The target was dihydrofolate reductase from Streptomyces venezuelae.

Target sequence: MTFTATVFIGTSLDGYIARPDDDIHWLTSRGEQAGDMGFFGFLESVDAVIMGRNTYEKVIGFGEENWHYGDRHVGVLSTTLPEGADPRITVYRDLDGLVADLDERGVKHVYPDGGRLIQSFIRAGRVDRFIISVAPVLIGAGHRLFGDLPHDIPLRLDSVSDAGGGFAQLRYTVERRQRA

Starting minibinder sequence: MEEEIEKFASGFAGDDEEFKEKLKEILRRAIKKNKEESLSEFFDPDFNPFHLLLIYYHFKKKR

Folding the sequences together gives this model.
């Protein structure tokens, strides 16, 4: 494995990405007041964006004129999306095939996007870094960013910054036991 | 639906009226294409709203 995968996402202070009724307005309205929270600078370093079918279908719903991934490889991890219909993407049926293809392509920095895909990457041990923008709100229930884990995943704090609009941005690297 | 879209687009675009109207058009199209019944249903936890910032960034560059 030759790529780094980074999660870049917003959450409430109490760890949720959406309310129980799938309302994310509390996050999006506050995020806009904070500007881009460093997203564009982050995206400049990204070689590949990986998403699930649900996210992909929403993005294409914005229209062809609003597809702005540039030269980045775009992958869609899905057991159901037909291959070959969209030349802008590569469809992957499982994570192992995705990893093998990204390695073959020489991809160095991967951005896995979307709550379920992020959790799948975490459970497979494929996330290397977290950049979490914490909104100044408690919502008390809803969809957590992080799901169940088979074991603890230790992290090293890289930095904390004021991202504007009351957001704190936390940067962590996953600690792995390394053998030379 | 229209009231939700107006509220979200106003919050997102702030004083940028030109982008507000563009974002409303984009959201209407995407919701209809995905056969969603509300903006809240469209913005589910699998969808990261940072994708909208990418659209806004490129909209501003064209101006």
């Amino acid at each position: 494995m030759t790529f780094t995968a980074t999660v870049f996402i917003g959450t409430s202070l109490d760890g949720y990405i959406a309310r129980p009724d799938d309302d994310i307005h509390w996050l999006t309205s506050r995020g806009e007041q904070a500007g881009d929270m460093g997203f564009f600078g982050f995206l400049e370093s990204v070689d590949a964006v990986i998403m699930g079918r649900n996210t992909y279908e929403k993005v294409i719903g914005f229209g062809e004129e609003n597809w702005h991934y540039g030269d980045r490889h775009v992958g869609v991890l899905s057991t159901t999306l037909p291959e070959g219909a969209d030349p802008r993407i590569t469809v992957y049926r499982d994570l192992d095939g995705l990893v093998a293809d990204l390695d073959e392509r020489g991809v160095k920095h991967v951005y896995p996007d979307g709550g379920r895909l992020i959790q799948s990457f975490i459970r497979a041990g494929r996330v290397d870094r977290f950049i979490i923008s914490v909104a100044p709100v408690l919502i008390g229930a809803g969809h957590r960013l992080f799901g169940d884990l088979p074991h603890d995943i230790p992290l090293r704090l890289d930095s904390v910054s004021d991202a504007g609009g009351g957001f704190a941005q936390l940067r962590y690297t996953v600690e792995r036991r390394q053998r030379a | 639906m229209e009231e939700e879209i107006e509220k979200f687009a106003s919050g997102f675009a702030g004083d940028d009226e030109e982008f507000k109207e563009k974002l409303k058009e984009i959201l209407r199209r995407a919701i209809k294409k995905n056969k969603e019944e509300s903006l809240s249903e469209f913005f589910d936890p699998d969808f990261n709203p940072f994708h909208l910032l990418l659209i806004y960034y490129h909209f501003k560059k064209k101006r």

All structures and binding effects described here were predicted computationally, and none was measured.

The first variant carried L54Q in binder helix 3, where leucine had packed against target L43, H68 and Y69. The substitution was predicted to be neutral, and the starting design remained the reference. Glutamine lost Y69 but kept the other contacts and hydrogen-bonded to the backbone of target H68, which may have offset the lost packing.

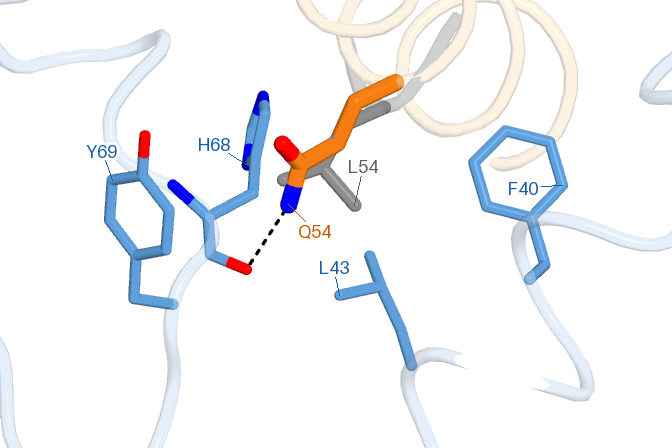
L54Q beside target F40, L43, H68 and Y69, with the old side chain in gray, the new one in orange and target residues in blue. Throughout, dashed lines are the polar contacts of just the one model drawn; a bond that most other predictions lack is treated as absent in the text.

L53W enlarged the neighboring leucine, which had rested on target D36 and F40. Predicted affinity increased, and this variant became the reference. Tryptophan gave up F40 but contacted target T28, G31, D36 and M37, and hydrogen-bonded to the backbone of G35. The indole probably suited this surface by pairing a broad nonpolar face with a hydrogen-bond donor.

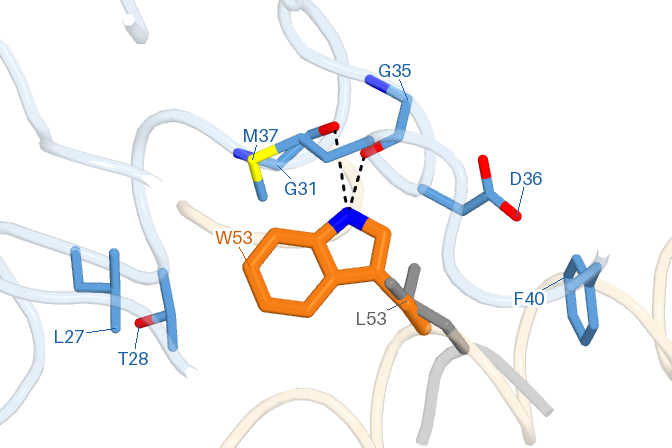
L53W with target T28, G31, G35, D36, M37 and F40.

L54F replaced the leucine that now touched target F40, L43 and H68. The predicted effect was neutral, so leucine was retained. Phenylalanine additionally reached target F39 and Y69. With both an amide and an aromatic ring tolerated, the position appeared permissive.

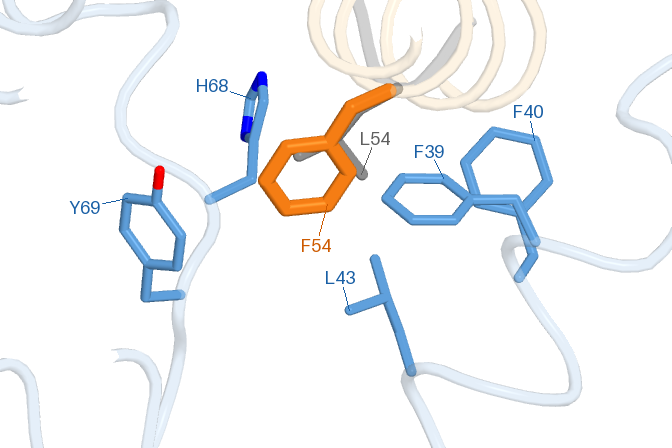
L54F among target F39, F40, L43, H68 and Y69.

In the binder loop preceding helix 3, F43L altered a residue that lay against target I24. This was predicted to be deleterious and was discarded. Leucine still touched I24, so the contacts did not explain the decline; the larger, flat ring may have covered that residue better or helped shape the loop.

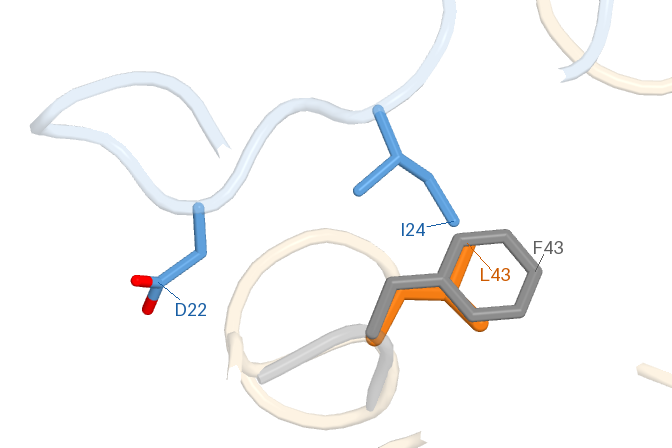
F43L near target D22 and I24.

F50S removed a helix 3 ring that had been nestled among target F8, I9, M37 and F39. Predicted affinity decreased, leaving the reference unchanged. Serine touched only F39, and binder W53 lost its contact with target M37. A small polar side chain probably left this hydrophobic pocket underfilled.

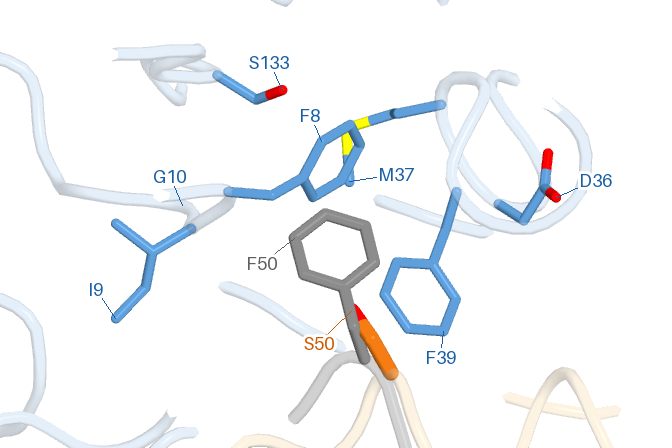
F50S among target F8, I9, M37 and F39.

F43N placed an amide where the loop phenylalanine had met target I24. The variant was predicted to be strongly deleterious and was dropped. No reliable binding mode emerged, but a larger penalty than with leucine was consistent with a need for nonpolar bulk here.

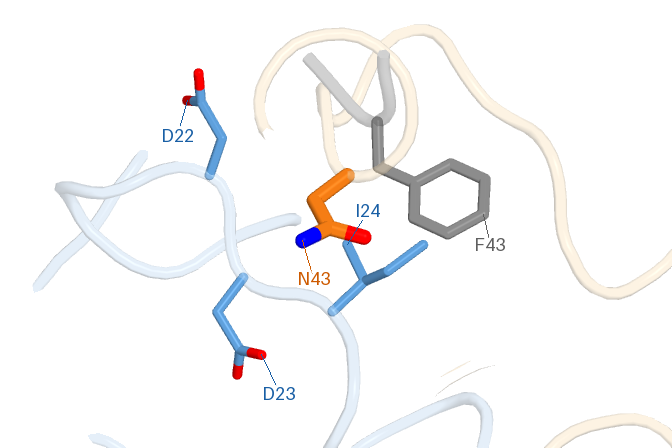
F43N, superimposed on the reference pose, near target D22, D23 and I24.

In binder helix 2, A30I enlarged an alanine that sat against target G61 and F62. Predicted affinity fell, and alanine was kept. Isoleucine added contact with target K58, but binder R29 lost its salt bridge to target E65 and shifted its hydrogen bond from the backbone of F62 to that of G61. The branched side chain may have crowded a closely fitting helix.

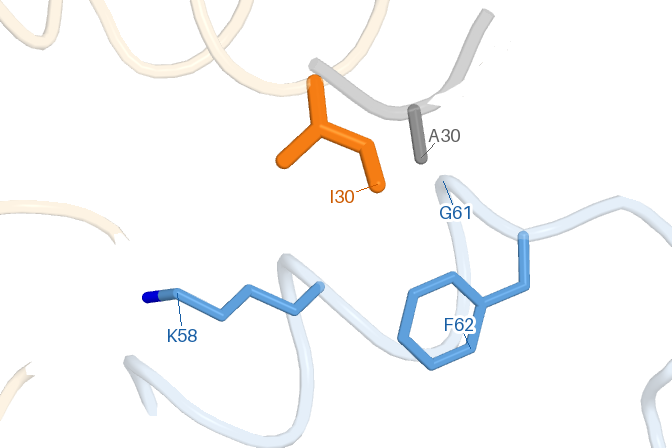
A30I against target K58, G61 and F62.

F8L trimmed a phenylalanine of binder helix 1 that had contacted target I24 and T28. It was predicted to be beneficial and joined L53W in the reference. Leucine kept only I24 in this model, while binder K7 gained contact with target H25 and binder N34 with target K58. The smaller residue may have let the binder settle differently, although the contacts offered no clear explanation.

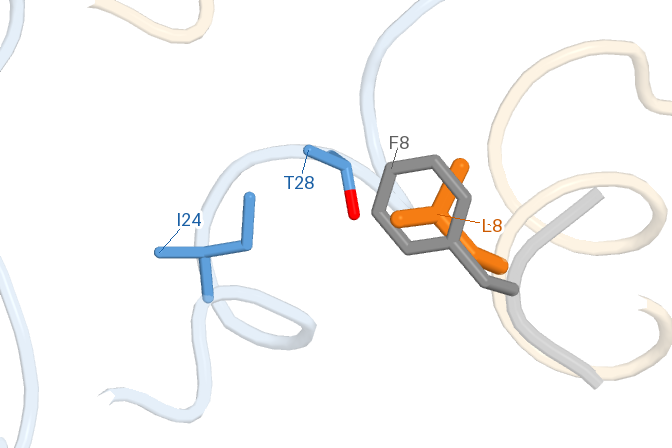
F8L beside target I24 and T28.

Y56R replaced a helix 3 tyrosine that had made no consistent contact with the target. Predicted affinity increased, and the substitution was carried forward. Arginine hydrogen-bonded to the backbones of target G31 and G35. Its long, flexible side chain probably brought donors within reach of carbonyls that tyrosine had not engaged.

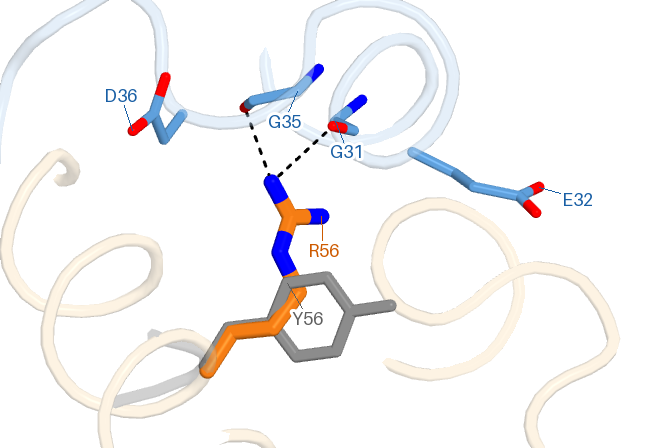
Y56R near target G31, E32, G35 and D36.

P45R exchanged a binder loop proline that had packed against target D22 and H143. The predicted effect was strongly deleterious, and the reference stood. The complex could not be modelled with confidence. Proline may have held the loop in shape, or arginine may have been too large for the site.

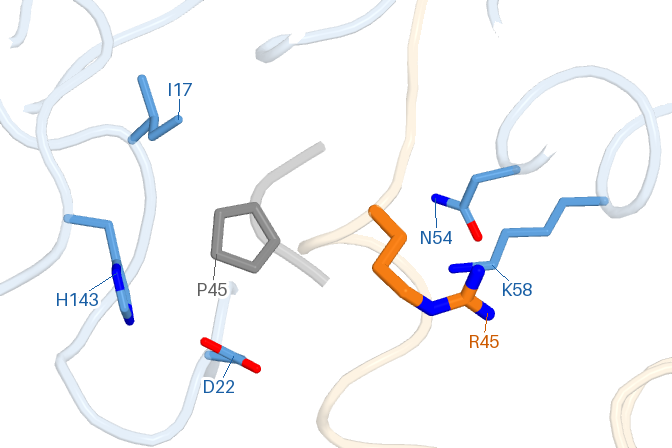
P45R, superimposed on the reference pose, near target I17, D22 and H143.

At the start of helix 3, P49I replaced a proline touching target I24 and L27. Predicted affinity decreased sharply, so proline was retained. Isoleucine kept both contacts and added target T28, while binder D46 lost its hydrogen bond to target N54. Proline suits the first turn of a helix, and its geometry may have mattered more than extra packing.

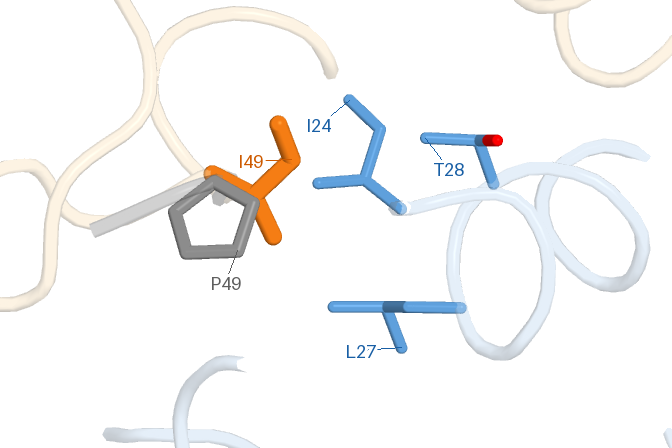
P49I against target I24, L27 and T28.

F50S was then tested on the updated reference, where the ring still contacted target F8, I9, M37 and F39. It was predicted to be strongly deleterious and was rejected again. Serine retained only F39 of these and hydrogen-bonded to target Y111, while binder D46 lost hydrogen bonds to target N54 and G115. The new polar contact apparently could not compensate for the vacated pocket.

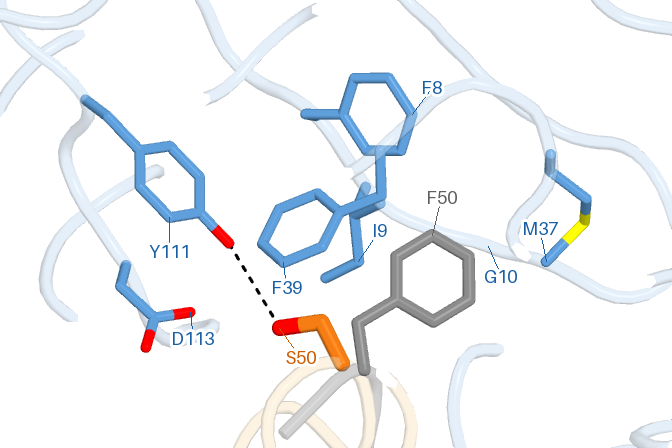
F50S with target F8, I9, M37, F39 and Y111.

F43L was also repeated, once more replacing the ring that lay on target I24. This time the decrease in predicted affinity was large, and phenylalanine stayed. No dependable pose was obtained. Taken together, the variants at this position suggested that hydrophobicity alone was insufficient and that the ring's size or shape mattered.

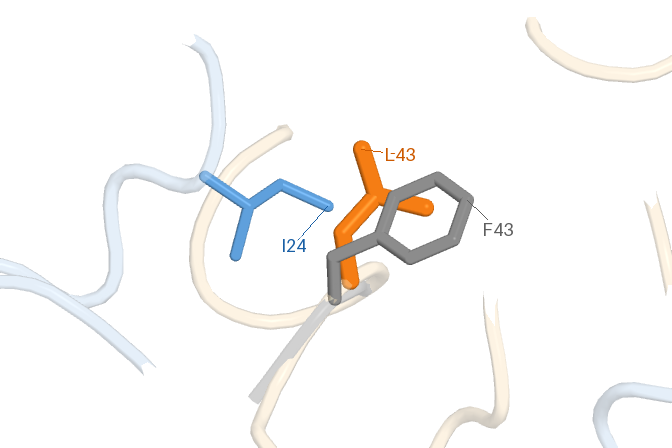
F43L, superimposed on the reference pose, beside target I24.

Y57E put a carboxylate in place of a helix 3 tyrosine resting on target F40. The variant was predicted to be highly deleterious and was set aside. Its placement on the target was uncertain, but a charged group would plausibly be a poor substitute for aromatic packing.

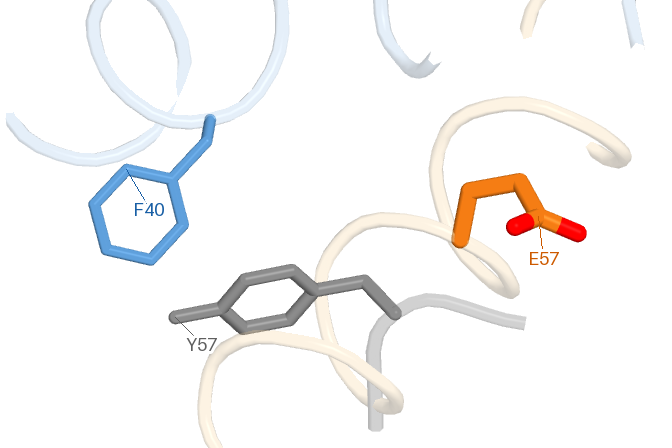
Y57E beside target F40.

F42Y added a hydroxyl to a binder loop residue that packed against target K58 and F62 and hydrogen-bonded to K58 through its backbone. Predicted affinity dropped steeply, and the reference was unchanged. Without a trustworthy pose the cause remained unclear; the hydroxyl may have lacked room or a polar partner.

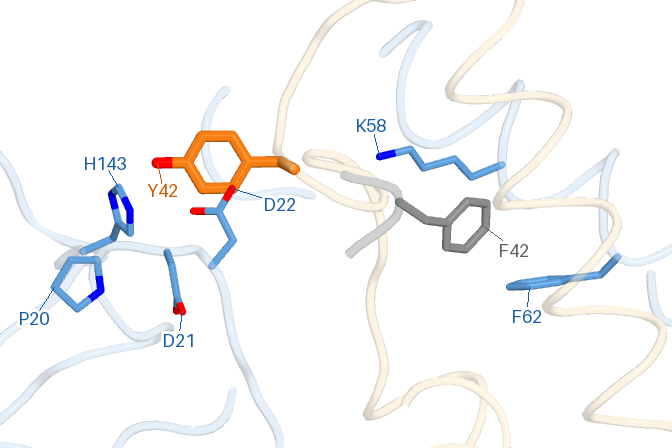
F42Y, superimposed on the reference pose, near target D22, K58 and F62.

E41W replaced the adjacent loop glutamate, which only grazed target K58. It was predicted to be strongly deleterious and was not adopted. Tryptophan made similarly marginal contact, while binder F42 and D44 lost hydrogen bonds to target K58 and N54, respectively. The bulky ring may have disturbed the loop, and removing a negative charge near the lysine may have contributed.

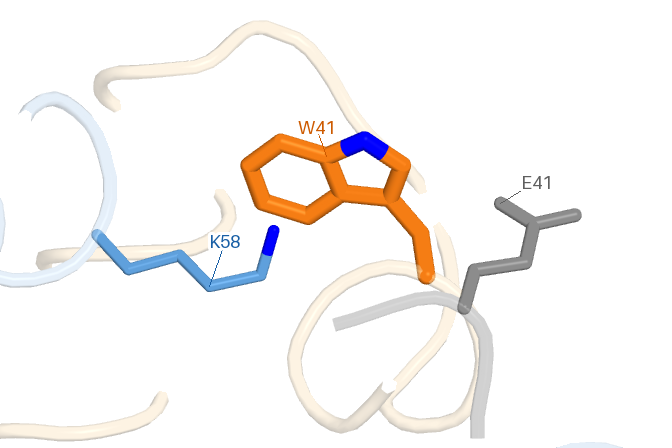
E41W near target K58.

K7E reversed the charge of a helix 1 lysine that had touched target H25. Predicted affinity decreased markedly, so lysine was kept. Glutamate made no persistent target contact, and binder D46 lost hydrogen bonds to target N54 and G115. Repulsion from nearby target acids such as D22 was possible, but the local contacts did not account for so large an effect.

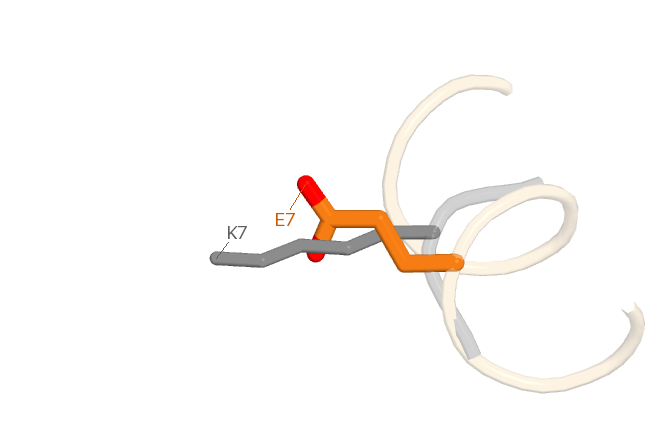
K7E, with the reference binder superimposed on the variant's pose and no target residue close enough to be drawn.

F47H altered a binder loop phenylalanine that had packed against target T55, K58 and F62. The predicted effect was strongly deleterious, and the variant was discarded. No convincing binding mode was found. The smaller, more polar imidazole was probably a poor match for the nonpolar surfaces of these residues.

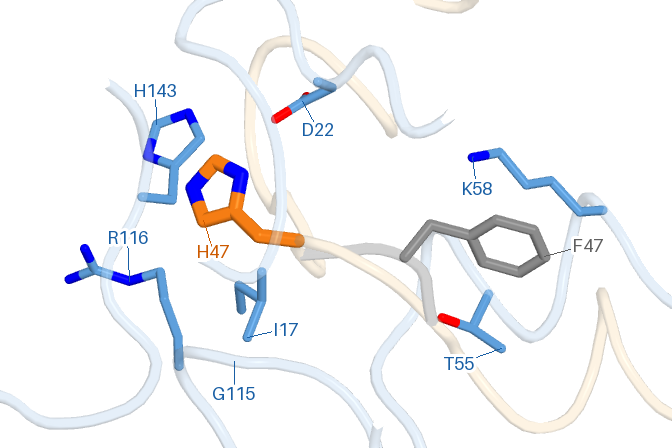
F47H with target T55, K58 and neighboring residues.

The best design overall was therefore F8L/L53W/Y56R. Its interface was modelled with confidence, and its predicted affinity was far higher than that of the starting design.

Final sequence: MEEEIEKLASGFAGDDEEFKEKLKEILRRAIKKNKEESLSEFFDPDFNPFHLWLIRYHFKKKR

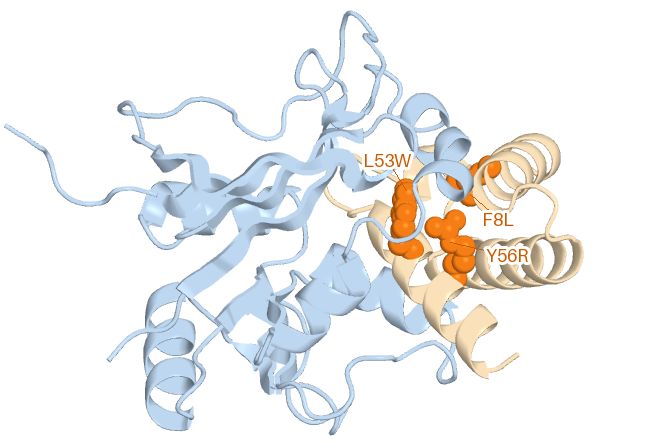
The final complex, with the target in pale blue, the binder in pale orange and the substituted side chains as orange spheres.

The predictions favored an interface carried by the binder's loop and helix 3. They favored phenylalanine at binder position 50 for the pocket of target F8, I9, M37 and F39, at 43 against target I24, and at 42 and 47 against target K58 and F62, with tyrosine at 57 on target F40. The target backbone at G31 and G35 was best served by side chains with reach and hydrogen-bond donors, namely binder W53 and R56. Binder D44, D46, N48 and H51 supplied further polar contacts, although they were never varied.

Elsewhere on the binder, the predictions favored leucine over phenylalanine at 8, a small residue at 30, lysine at 7, glutamate at 41 and prolines at 45 and 49, while 54 accepted leucine, glutamine or phenylalanine. They argued against shrinking the aromatic anchors or making them more polar, replacing the prolines, adding bulk at 30 or 41, and reversing the charge at 7.